Sequence variants of a minibinder against 2-octaprenyl-6-methoxyphenyl hydroxylase

The target is 2-octaprenyl-6-methoxyphenyl hydroxylase from Enterobacterales, represented by this sequence: MSVIIVGGGMNGATLALAISHLTRGQLPVHLVEAVAPHTTNHPGFDSRAIALAQGTCQQLSRIGIWQAIAECATAIKTVHVSDRGHAGFVTLDAHDYRIDALGQVVELHDVGLRLFRLLQDAPGVTLHCPARVANVEPQ

The 68-residue minibinder that serves as the initial parent sequence is: DRDRGEVFLVRFEDGEMHIYRREVRRRERRNLRRFRDRRGWEHERFRLDDDFDRNLPIMLDFVRSLIN

Predicted complex (target, then binder):
């Protein structure tokens, strides 16, 4: 059994690392990316910032990814929510829920660099970058 | 597993994860099955979101399905 992953930016890299971690490198994975995240504008790892819910960060931690990303993340502590009009106004605060954060904000470029470093060391993963898939013939 | 090989091709396109699966058995001297060698990919699609929070569980479910 083997897996070939073509592109996907953060999704593709995360999938490859998850397979490596959860199979302890026993399932061969080939990740193919056309553009390296550190050389040019990678469409999946541009300068956009994204928010990751705290539960997502915990899942990434369980598969060994979050530790590499965490140093470039900014915690979300408070979210302001207003209802439909004027009856009330609600503030969500991580402290009120007894958790360290509601989520984390990361820049996709920083994520891409760190994911690609992890991929180079991930057991069972072969990274082909820059590369393209020559032929795929699904019927 | 000596008697079977599965190849999964995963492509990310237009906000979707496309999973193509092909089972390949290899034997010398053409003792093996002849069907589906050039044409046999089974295809599944899973919609992904711009929100990675939704994508991760879908991808982890796929990984778990690879692990018996």
């Amino acid at each position: 059994m083997s897996v070939i992953i073509v592109g996907g930016g953060m999704n593709g890299a995360t999938l490859a690392l998850a397979i490596s971690h959860l199979t302890r490198g026993q399932l061969p994975v080939h990740l193919v990316e056309a553009v390296a995240p550190h050389t040019t504008n990678h469409p999946g790892f541009d300068s956009r910032a994204i928010a990751l819910a705290q539960g997502t960060c915990q899942q990434l931690s369980r598969i060994g990814i979050w530790q590499a990303i965490a140093e470039c993340a900014t915690a979300i502590k408070t979210v302001h929510v207003s209802d439909r009009g004027h009856a009330g106004f609600v503030t969500l605060d991580a402290h009120d829920y007894r958790i360290d954060a509601l989520g984390q904000v990361v820049e996709l470029h920083d994520v891409g660099l760190r994911l690609f470093r992890l991929l180079q060391d991930a057991p069972g993963v072969t990274l082909h970058c820059p590369a393209r898939v020559a032929n795929v013939e699904p019927q | 597993d000596r008697d079977r090989g599965e190849v999964f091709l995963v492509r990310f396109e237009d906000g979707e994860m496309h999973i193509y699966r092909r089972e390949v058995r290899r034997r010398e001297r053409r003792n093996l099955r002849r069907f589906r060698d050039r044409r046999g990919w089974e295809h599944e699609r899973f919609r992904l979101d711009d929100d990675f929070d939704r994508n991760l569980p879908i991808m982890l479910d796929f990984v778990r399905s690879l692990i018996n």

Nothing here is measured experimentally; all structures and effects on binding are computed predictions.

The first design mutates tyrosine 20 to isoleucine in the binder's second strand, where the tyrosine has no persistent contact with the target. As a result, predicted affinity falls, and the parent sequence is retained. The mutant cannot be placed reliably on the target, so contacts offer no explanation, although the tyrosine may help support the binder's own fold.

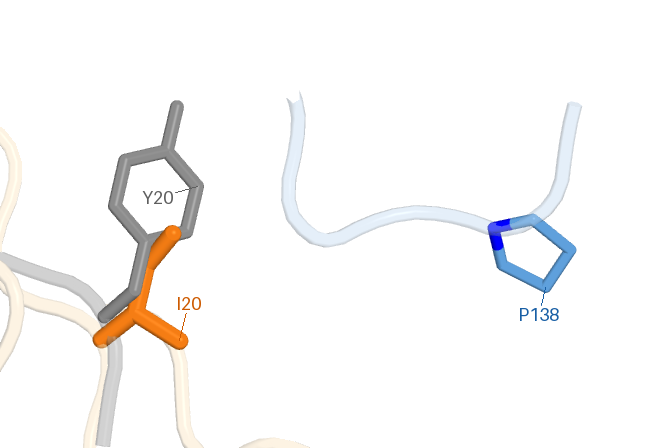
Tyrosine 20 to isoleucine, with the old side chain in gray, the new one in orange and target Pro138 in blue. Only one of the repeated predictions is pictured each time, with dashes for its possible hydrogen bonds; the text counts only contacts that most of the models share.

In the binder's first strand, valine 7 to threonine alters a residue that grazes target Ser2 and Ile4. Following this mutation, the target is expected to be bound about as well as by the parent sequence, which stays in place. Thr7 brushes only Ser2, suggesting that little depends on these marginal contacts.

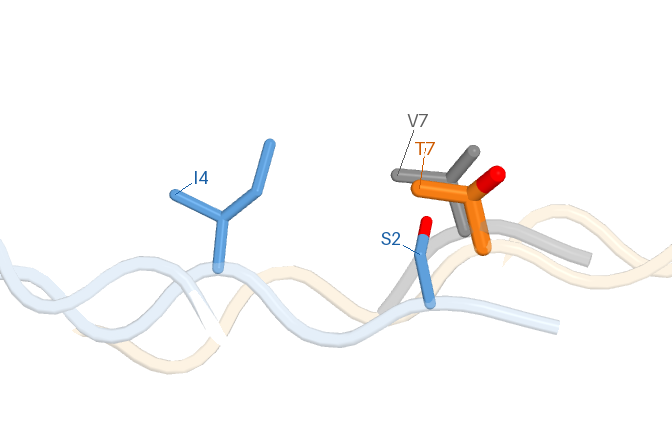
Valine 7 to threonine, with target Ser2 and Ile4.

Methionine 59 to glutamine changes a residue of the binder's second helix that rests against target Asn11, Thr14 and Leu15. The prediction marks affinity as down, and the mutation is dropped. Gln59 contacts Asn11 and Leu15 and hydrogen bonds to both the side chain and backbone of Asn11, but binder Phe12 and Asn55 lose their hydrogen bonds to target Val6 and Asn11, respectively. In this background, the new bonds apparently fail to offset those losses.

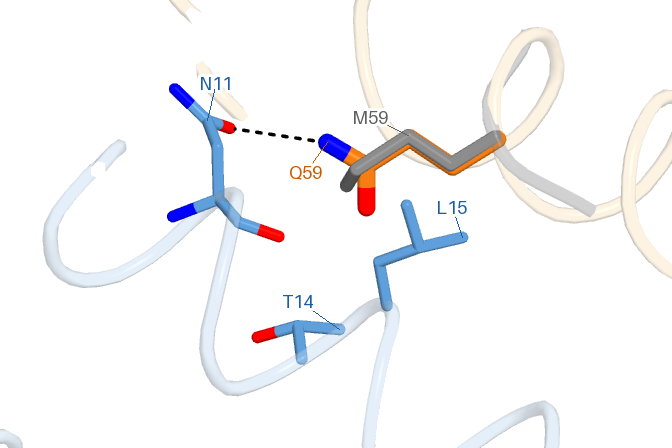
Methionine 59 to glutamine, with target Asn11, Thr14 and Leu15.

Valine 10 to isoleucine enlarges a first-strand binder residue that forms backbone hydrogen bonds with target Ile4 and Val6 and lies against target Ile5 and Leu15. Predicted affinity is neither gained nor lost as a result, so valine is kept. Ile10 makes the same contacts, while binder Phe62 parts from Leu15. The extra carbon seems to be accommodated without net benefit.

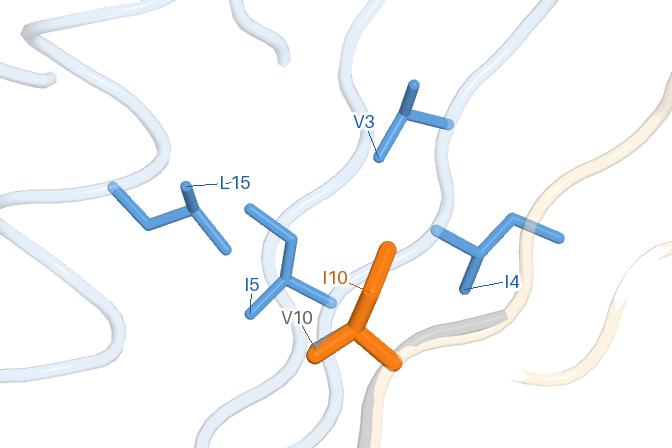
Valine 10 to isoleucine, with target Val3, Ile4, Ile5 and Leu15.

Leucine 48 to arginine places a charge in a binder loop, where the leucine lightly contacts target Asn11. After this change, the target is predicted to be bound less well than by the parent sequence, and leucine remains. No dependable bound arrangement emerges for the mutant, leaving the structural cause unresolved.

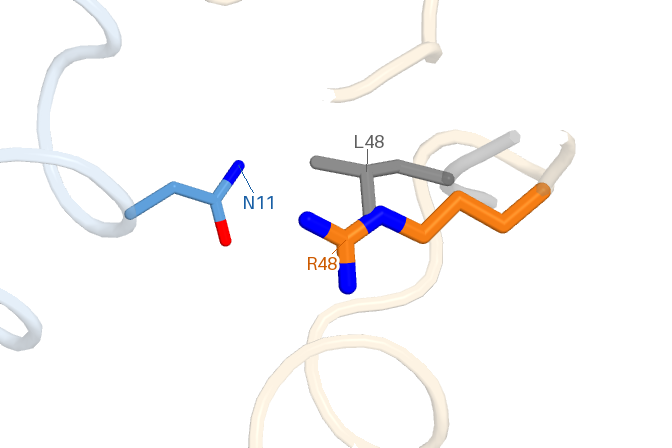
Leucine 48 to arginine, with target Asn11.

Histidine 43 to arginine affects the binder's third strand at a site without lasting target contact. Computed affinity registers a decrease, and the design is set aside. Arg43 does not engage the target either. Binder Phe62 loses its contact with target Leu15, but the same loss carries no evident penalty in the Ile10 design, so the contacts do not account for this result.

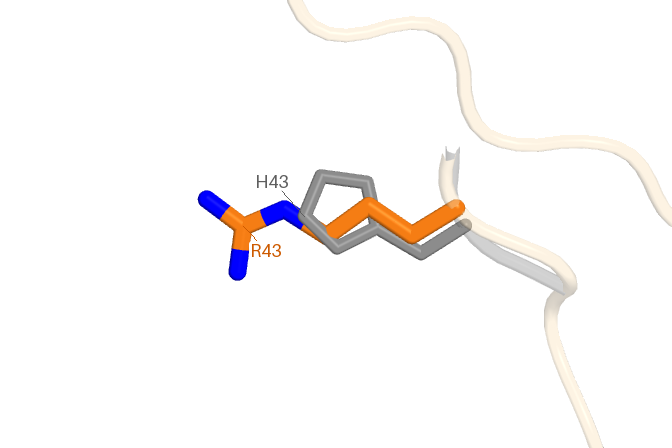
Histidine 43 to arginine, with no target residue near enough to be shown.

Phenylalanine 12 to threonine removes a ring from the binder's first strand. The phenylalanine touches target Ile5, Gly7, Gly8, Asn11, Gly12 and Leu15, and its backbone hydrogen bonds to that of target Val6. The mutation leaves predicted affinity essentially unchanged and is not adopted. Thr12 keeps only the backbone bond, while binder Leu48 gains a contact with Asn11 and binder Phe52 loses one. Strand pairing may matter more here than the ring, or the rearrangement may compensate for its removal.

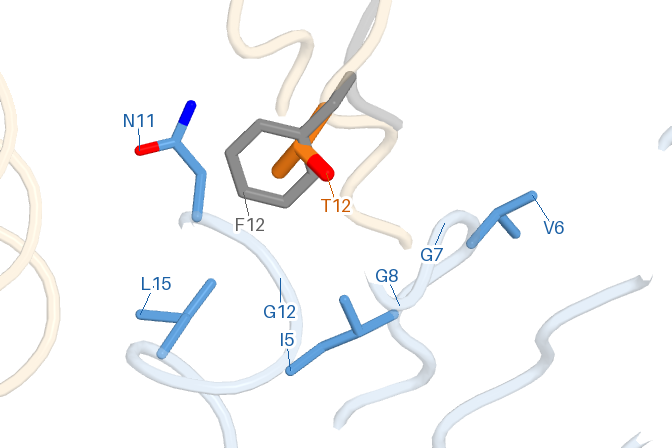
Phenylalanine 12 to threonine, with target Ile5, Val6, Gly7, Gly8, Asn11, Gly12 and Leu15.

Methionine 59 to alanine shortens the binder side chain that spans target Asn11, Thr14 and Leu15. Following the mutation, modelled binding is weaker than that of the parent sequence, which is retained. Ala59 scarcely reaches Leu15, and binder Asn55 loses its hydrogen bond to Asn11, as it does with glutamine. Methionine probably both fills space against this target helix and helps preserve the neighboring bond.

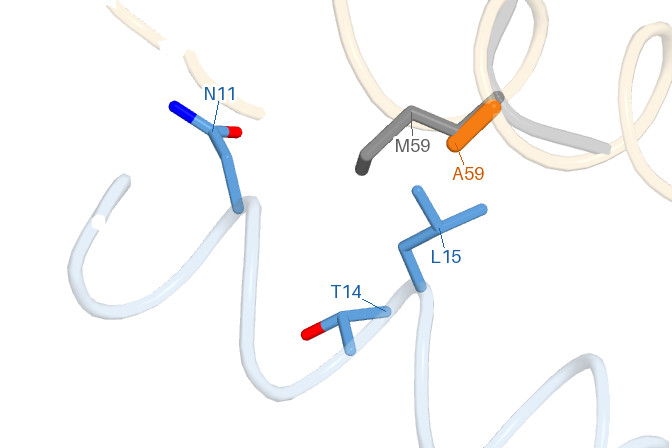
Methionine 59 to alanine, with target Asn11, Thr14 and Leu15.

Phenylalanine 52 to leucine alters a residue of the binder's second helix that nestles among target Met10, Asn11, Thr14, Leu52, Thr56 and Leu60. The affinity prediction is down, so phenylalanine stays. The new leucine keeps the other contacts but no longer reaches Asn11 or Thr14. Hydrophobicity alone seems insufficient at this site, which the broader aromatic ring probably fills more completely.

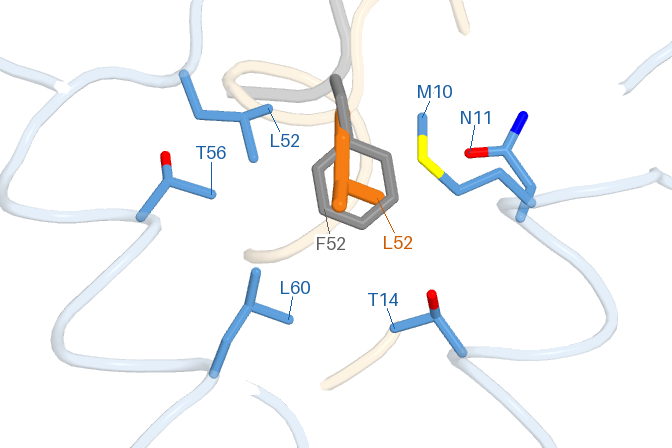
Binder phenylalanine 52 to leucine, with target Met10, Asn11, Thr14, Leu52, Thr56 and Leu60.

Arginine 11 to valine replaces a first-strand binder residue that leans on target Val6. As a result, predicted affinity rises, and this design becomes the parent sequence. Val11 maintains the Val6 contact, and binder Phe35 now meets target Ile4. Valine is beta-branched and favors strand geometry, so it may steady the pairing strand while suiting this nonpolar surface better than a long, charged side chain does.

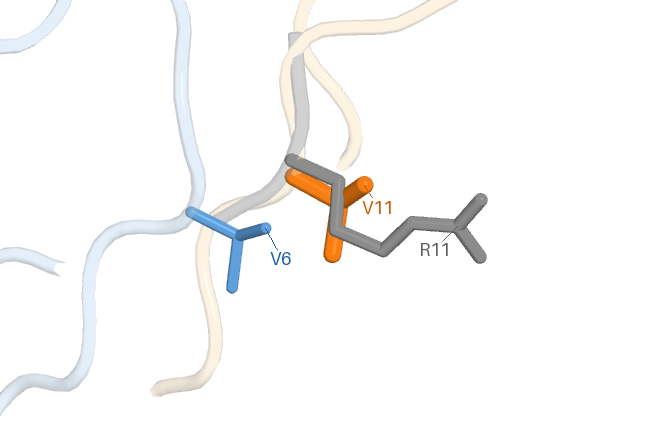
Arginine 11 to valine, with target Val6.

Arginine 29 to leucine lies in the binder's first helix, where the arginine has no consistent partner on the target. Following this mutation, the target is predicted to be bound better than by the parent sequence, and Leu29 is carried forward with Val11. The leucine contacts target Ser2, binder Val7 settles against target Ile4, and binder Leu32 reaches target Ile4 and His128. Exchanging the charge for a nonpolar group plausibly lets this helix and the following loop lie closer to the target's sheet.

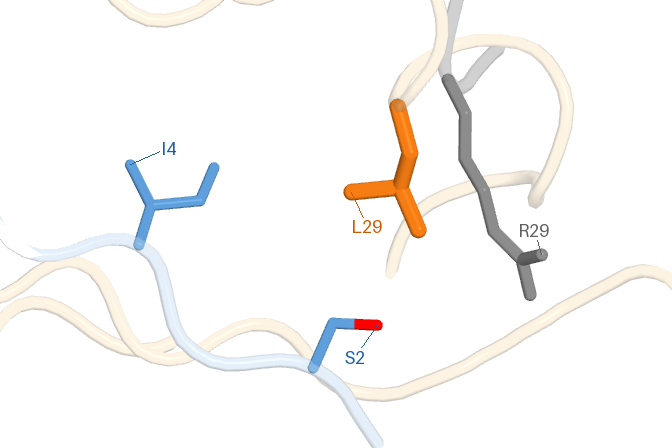
Arginine 29 to leucine, with the previous binder superimposed on the new pose and target Ser2 and Ile4 shown.

Methionine 59 to glutamine is next examined alongside Val11 and Leu29, with the binder's methionine still lying against target Asn11, Thr14 and Leu15. Computed affinity is flat, and methionine is kept. Gln59 contacts Asn11 and Leu15 and hydrogen bonds to Asn11 and the backbone of Leu15, this time without losses elsewhere. The cost of glutamine thus appears to depend on whether the surrounding interface holds together.

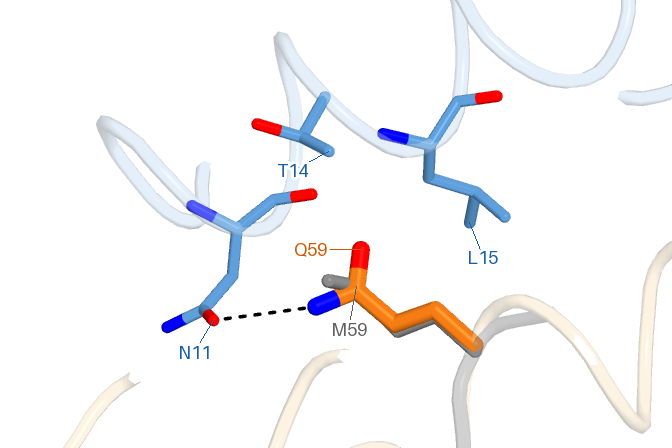
Methionine 59 to glutamine, shown beside target Asn11, Thr14 and Leu15.

Glutamate 44 to arginine reverses a charge on the binder's third strand, at a position that does not regularly touch the target. The reversal brings neither gain nor loss of predicted affinity, and the parent sequence stands. Arg44 likewise finds no stable partner, consistent with a site outside the interface.

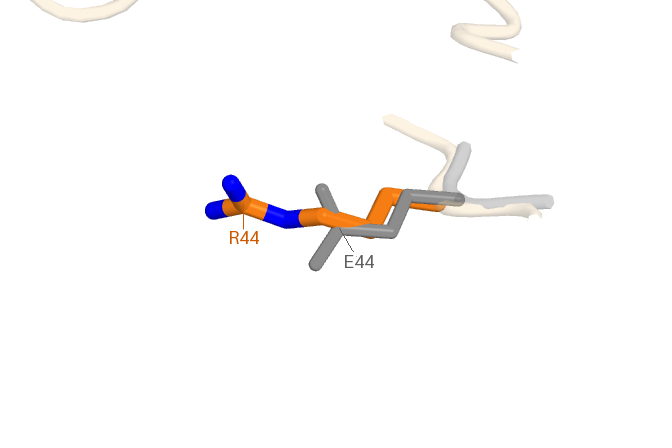
Glutamate 44 to arginine, with no target residue close enough to appear.

Arginine 39 to glutamate makes the opposite reversal in a binder loop, where the arginine skims target Gln139. With this mutation, the target is expected to be held about as well as by the parent sequence, so arginine remains. Glu39 forms no sustained contact, which suggests that the original glancing interaction contributes little.

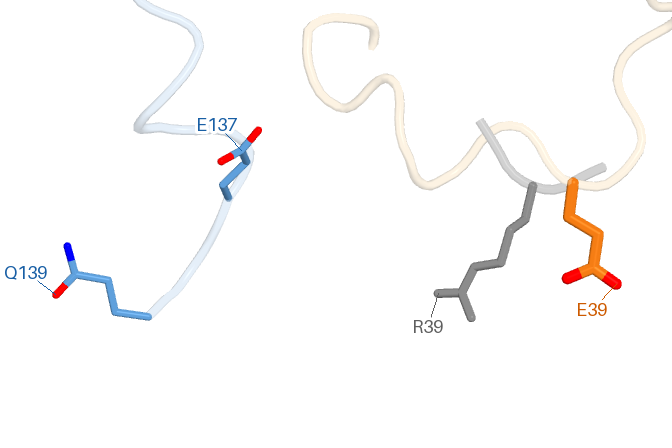
Arginine 39 to glutamate, with target Glu137 and Gln139.

Leucine 32 to tyrosine enlarges the binder loop residue that sits against target Ile4 and His128. The prediction shows a drop in affinity, and the mutation is discarded. Tyr32 retains both contacts and adds target Val32, but binder Arg36 separates from target Ala134. The bulkier ring may displace the loop, so that a contact gained locally is paid for nearby.

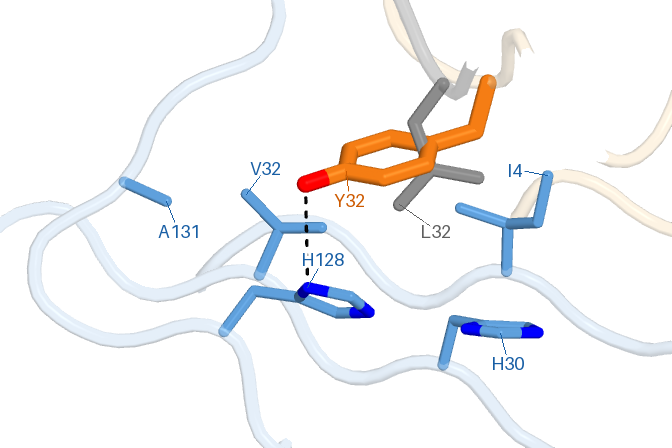
Binder leucine 32 to tyrosine, with target Ile4, His30, Val32, His128 and Ala131.

Leucine 66 to methionine changes a residue near the end of the binder's second helix that contacts target Met1, Ile19 and Leu27. No clear change in predicted affinity results, and leucine is retained. Met66 additionally reaches target Val3, while binder Phe62, Val63 and Ile67 lose contact with target Leu15, Ala18 and Leu22, respectively. The longer reach may be offset by looser packing along the helix.

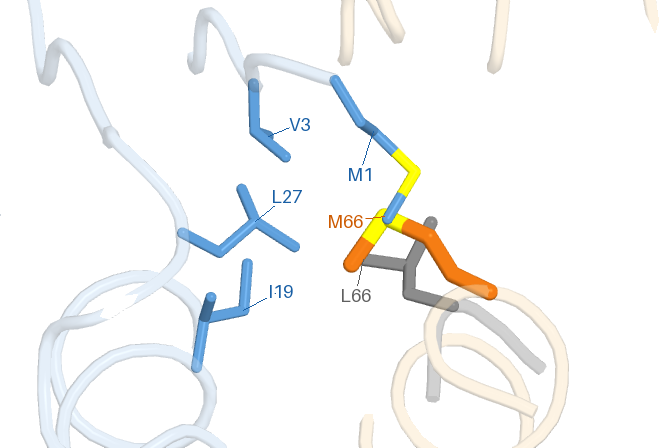
Leucine 66 to methionine, with target Met1, Val3, Ile19 and Leu27.

Leucine 66 to isoleucine moves the branch point of the same binder side chain, which adjoins target Met1, Ile19 and Leu27. Following the mutation, modelled binding roughly matches that of the parent sequence, which is again kept. Ile66 touches only Leu27, and binder Val63 and Ile67 part from target Ala18 and Leu22, respectively. Together with the methionine design, this suggests that the helix end tolerates varied nonpolar shapes and that its individual contacts count for little.

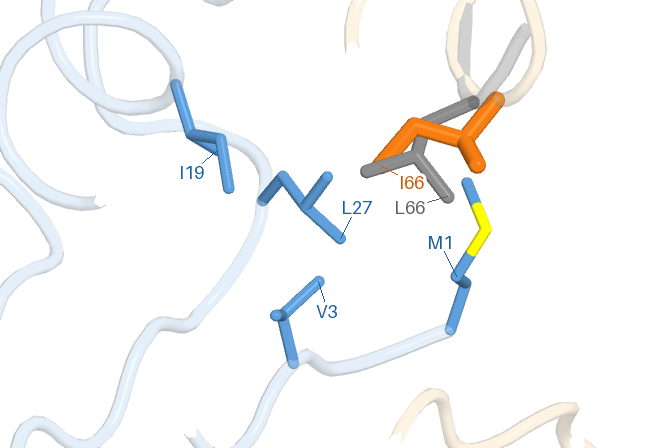
Leucine 66 to isoleucine, with target Met1, Val3, Ile19 and Leu27.

Glycine 5 to isoleucine adds a side chain early in the binder's first strand, where the glycine only just meets target Met1. Predicted affinity is up, and the mutation joins the parent sequence. Binder Ile5 rests against Met1, probably burying nonpolar surface that glycine cannot cover. Replacing a flexible glycine with a beta-branched residue may also stiffen the strand.

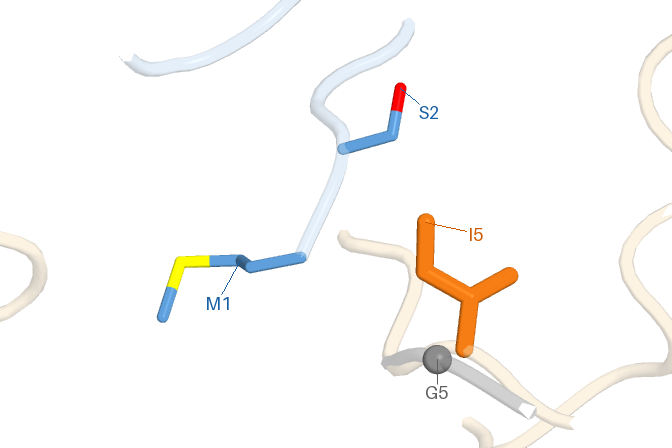
Glycine 5 to isoleucine, with target Met1 and Ser2.

The best design overall combines glycine 5 to isoleucine, arginine 11 to valine and arginine 29 to leucine. It is predicted to bind far better than the starting design, and its interface is modelled with confidence. Its sequence is: DRDRIEVFLVVFEDGEMHIYRREVRRRELRNLRRFRDRRGWEHERFRLDDDFDRNLPIMLDFVRSLIN

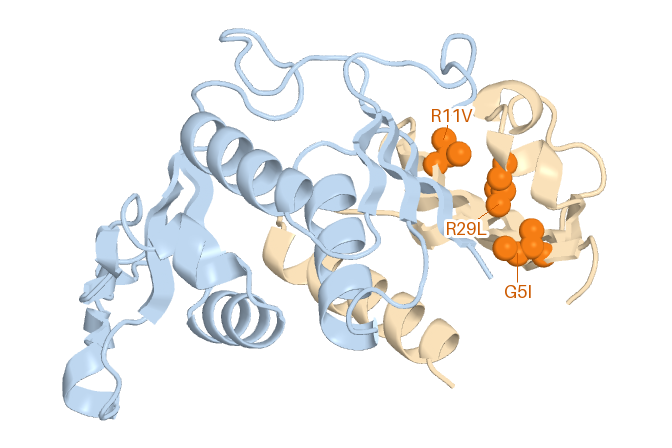
The final complex, with the target in pale blue, the binder in pale orange and the side chains that differ from the start as orange spheres.

Taken together, the predictions favor a binder that extends the target's sheet with one strand and covers the adjacent helices with a helix of its own. Binder Glu6, Phe8, Val10 and Phe12 pair through their backbones with target Ser2, Ile4 and Val6. Along this strand, nonpolar, beta-branched side chains are favored at binder positions 5 and 11, facing target Met1 and Val6, whereas position 10 accepts valine or isoleucine and position 12 can do without its ring. Leucine is preferred to arginine at binder position 29, perhaps indirectly, since its contact with Ser2 does not persist in the final complex. There, binder Leu32 lies against target Ile4, His30, His128 and Val136, supported by binder Phe35 on Ile4 and by binder Arg33 and Arg36 on target Ala134.

On the binder's second helix, the predictions favor an aromatic ring at position 52 and a long side chain at position 59, where methionine is more dependable than glutamine. Binder Asp53 supplies hydrogen bonds to target Ala53 and Thr56, and binder Asn55 to target Asn11, while nonpolar binder residues 56, 62, 63, 66 and 67 complete the face. Of these supporting positions only 66 is varied, and it accepts leucine, methionine or isoleucine. Charge reversals at binder positions 39 and 44 bring no predicted benefit. The changes the predictions disfavor are shrinking the binder's Phe52 to leucine or Met59 to alanine, enlarging its Leu32 to tyrosine, and introducing Ile20, Arg43 or Arg48, which indicates that a position with little or no target contact is not necessarily free to vary.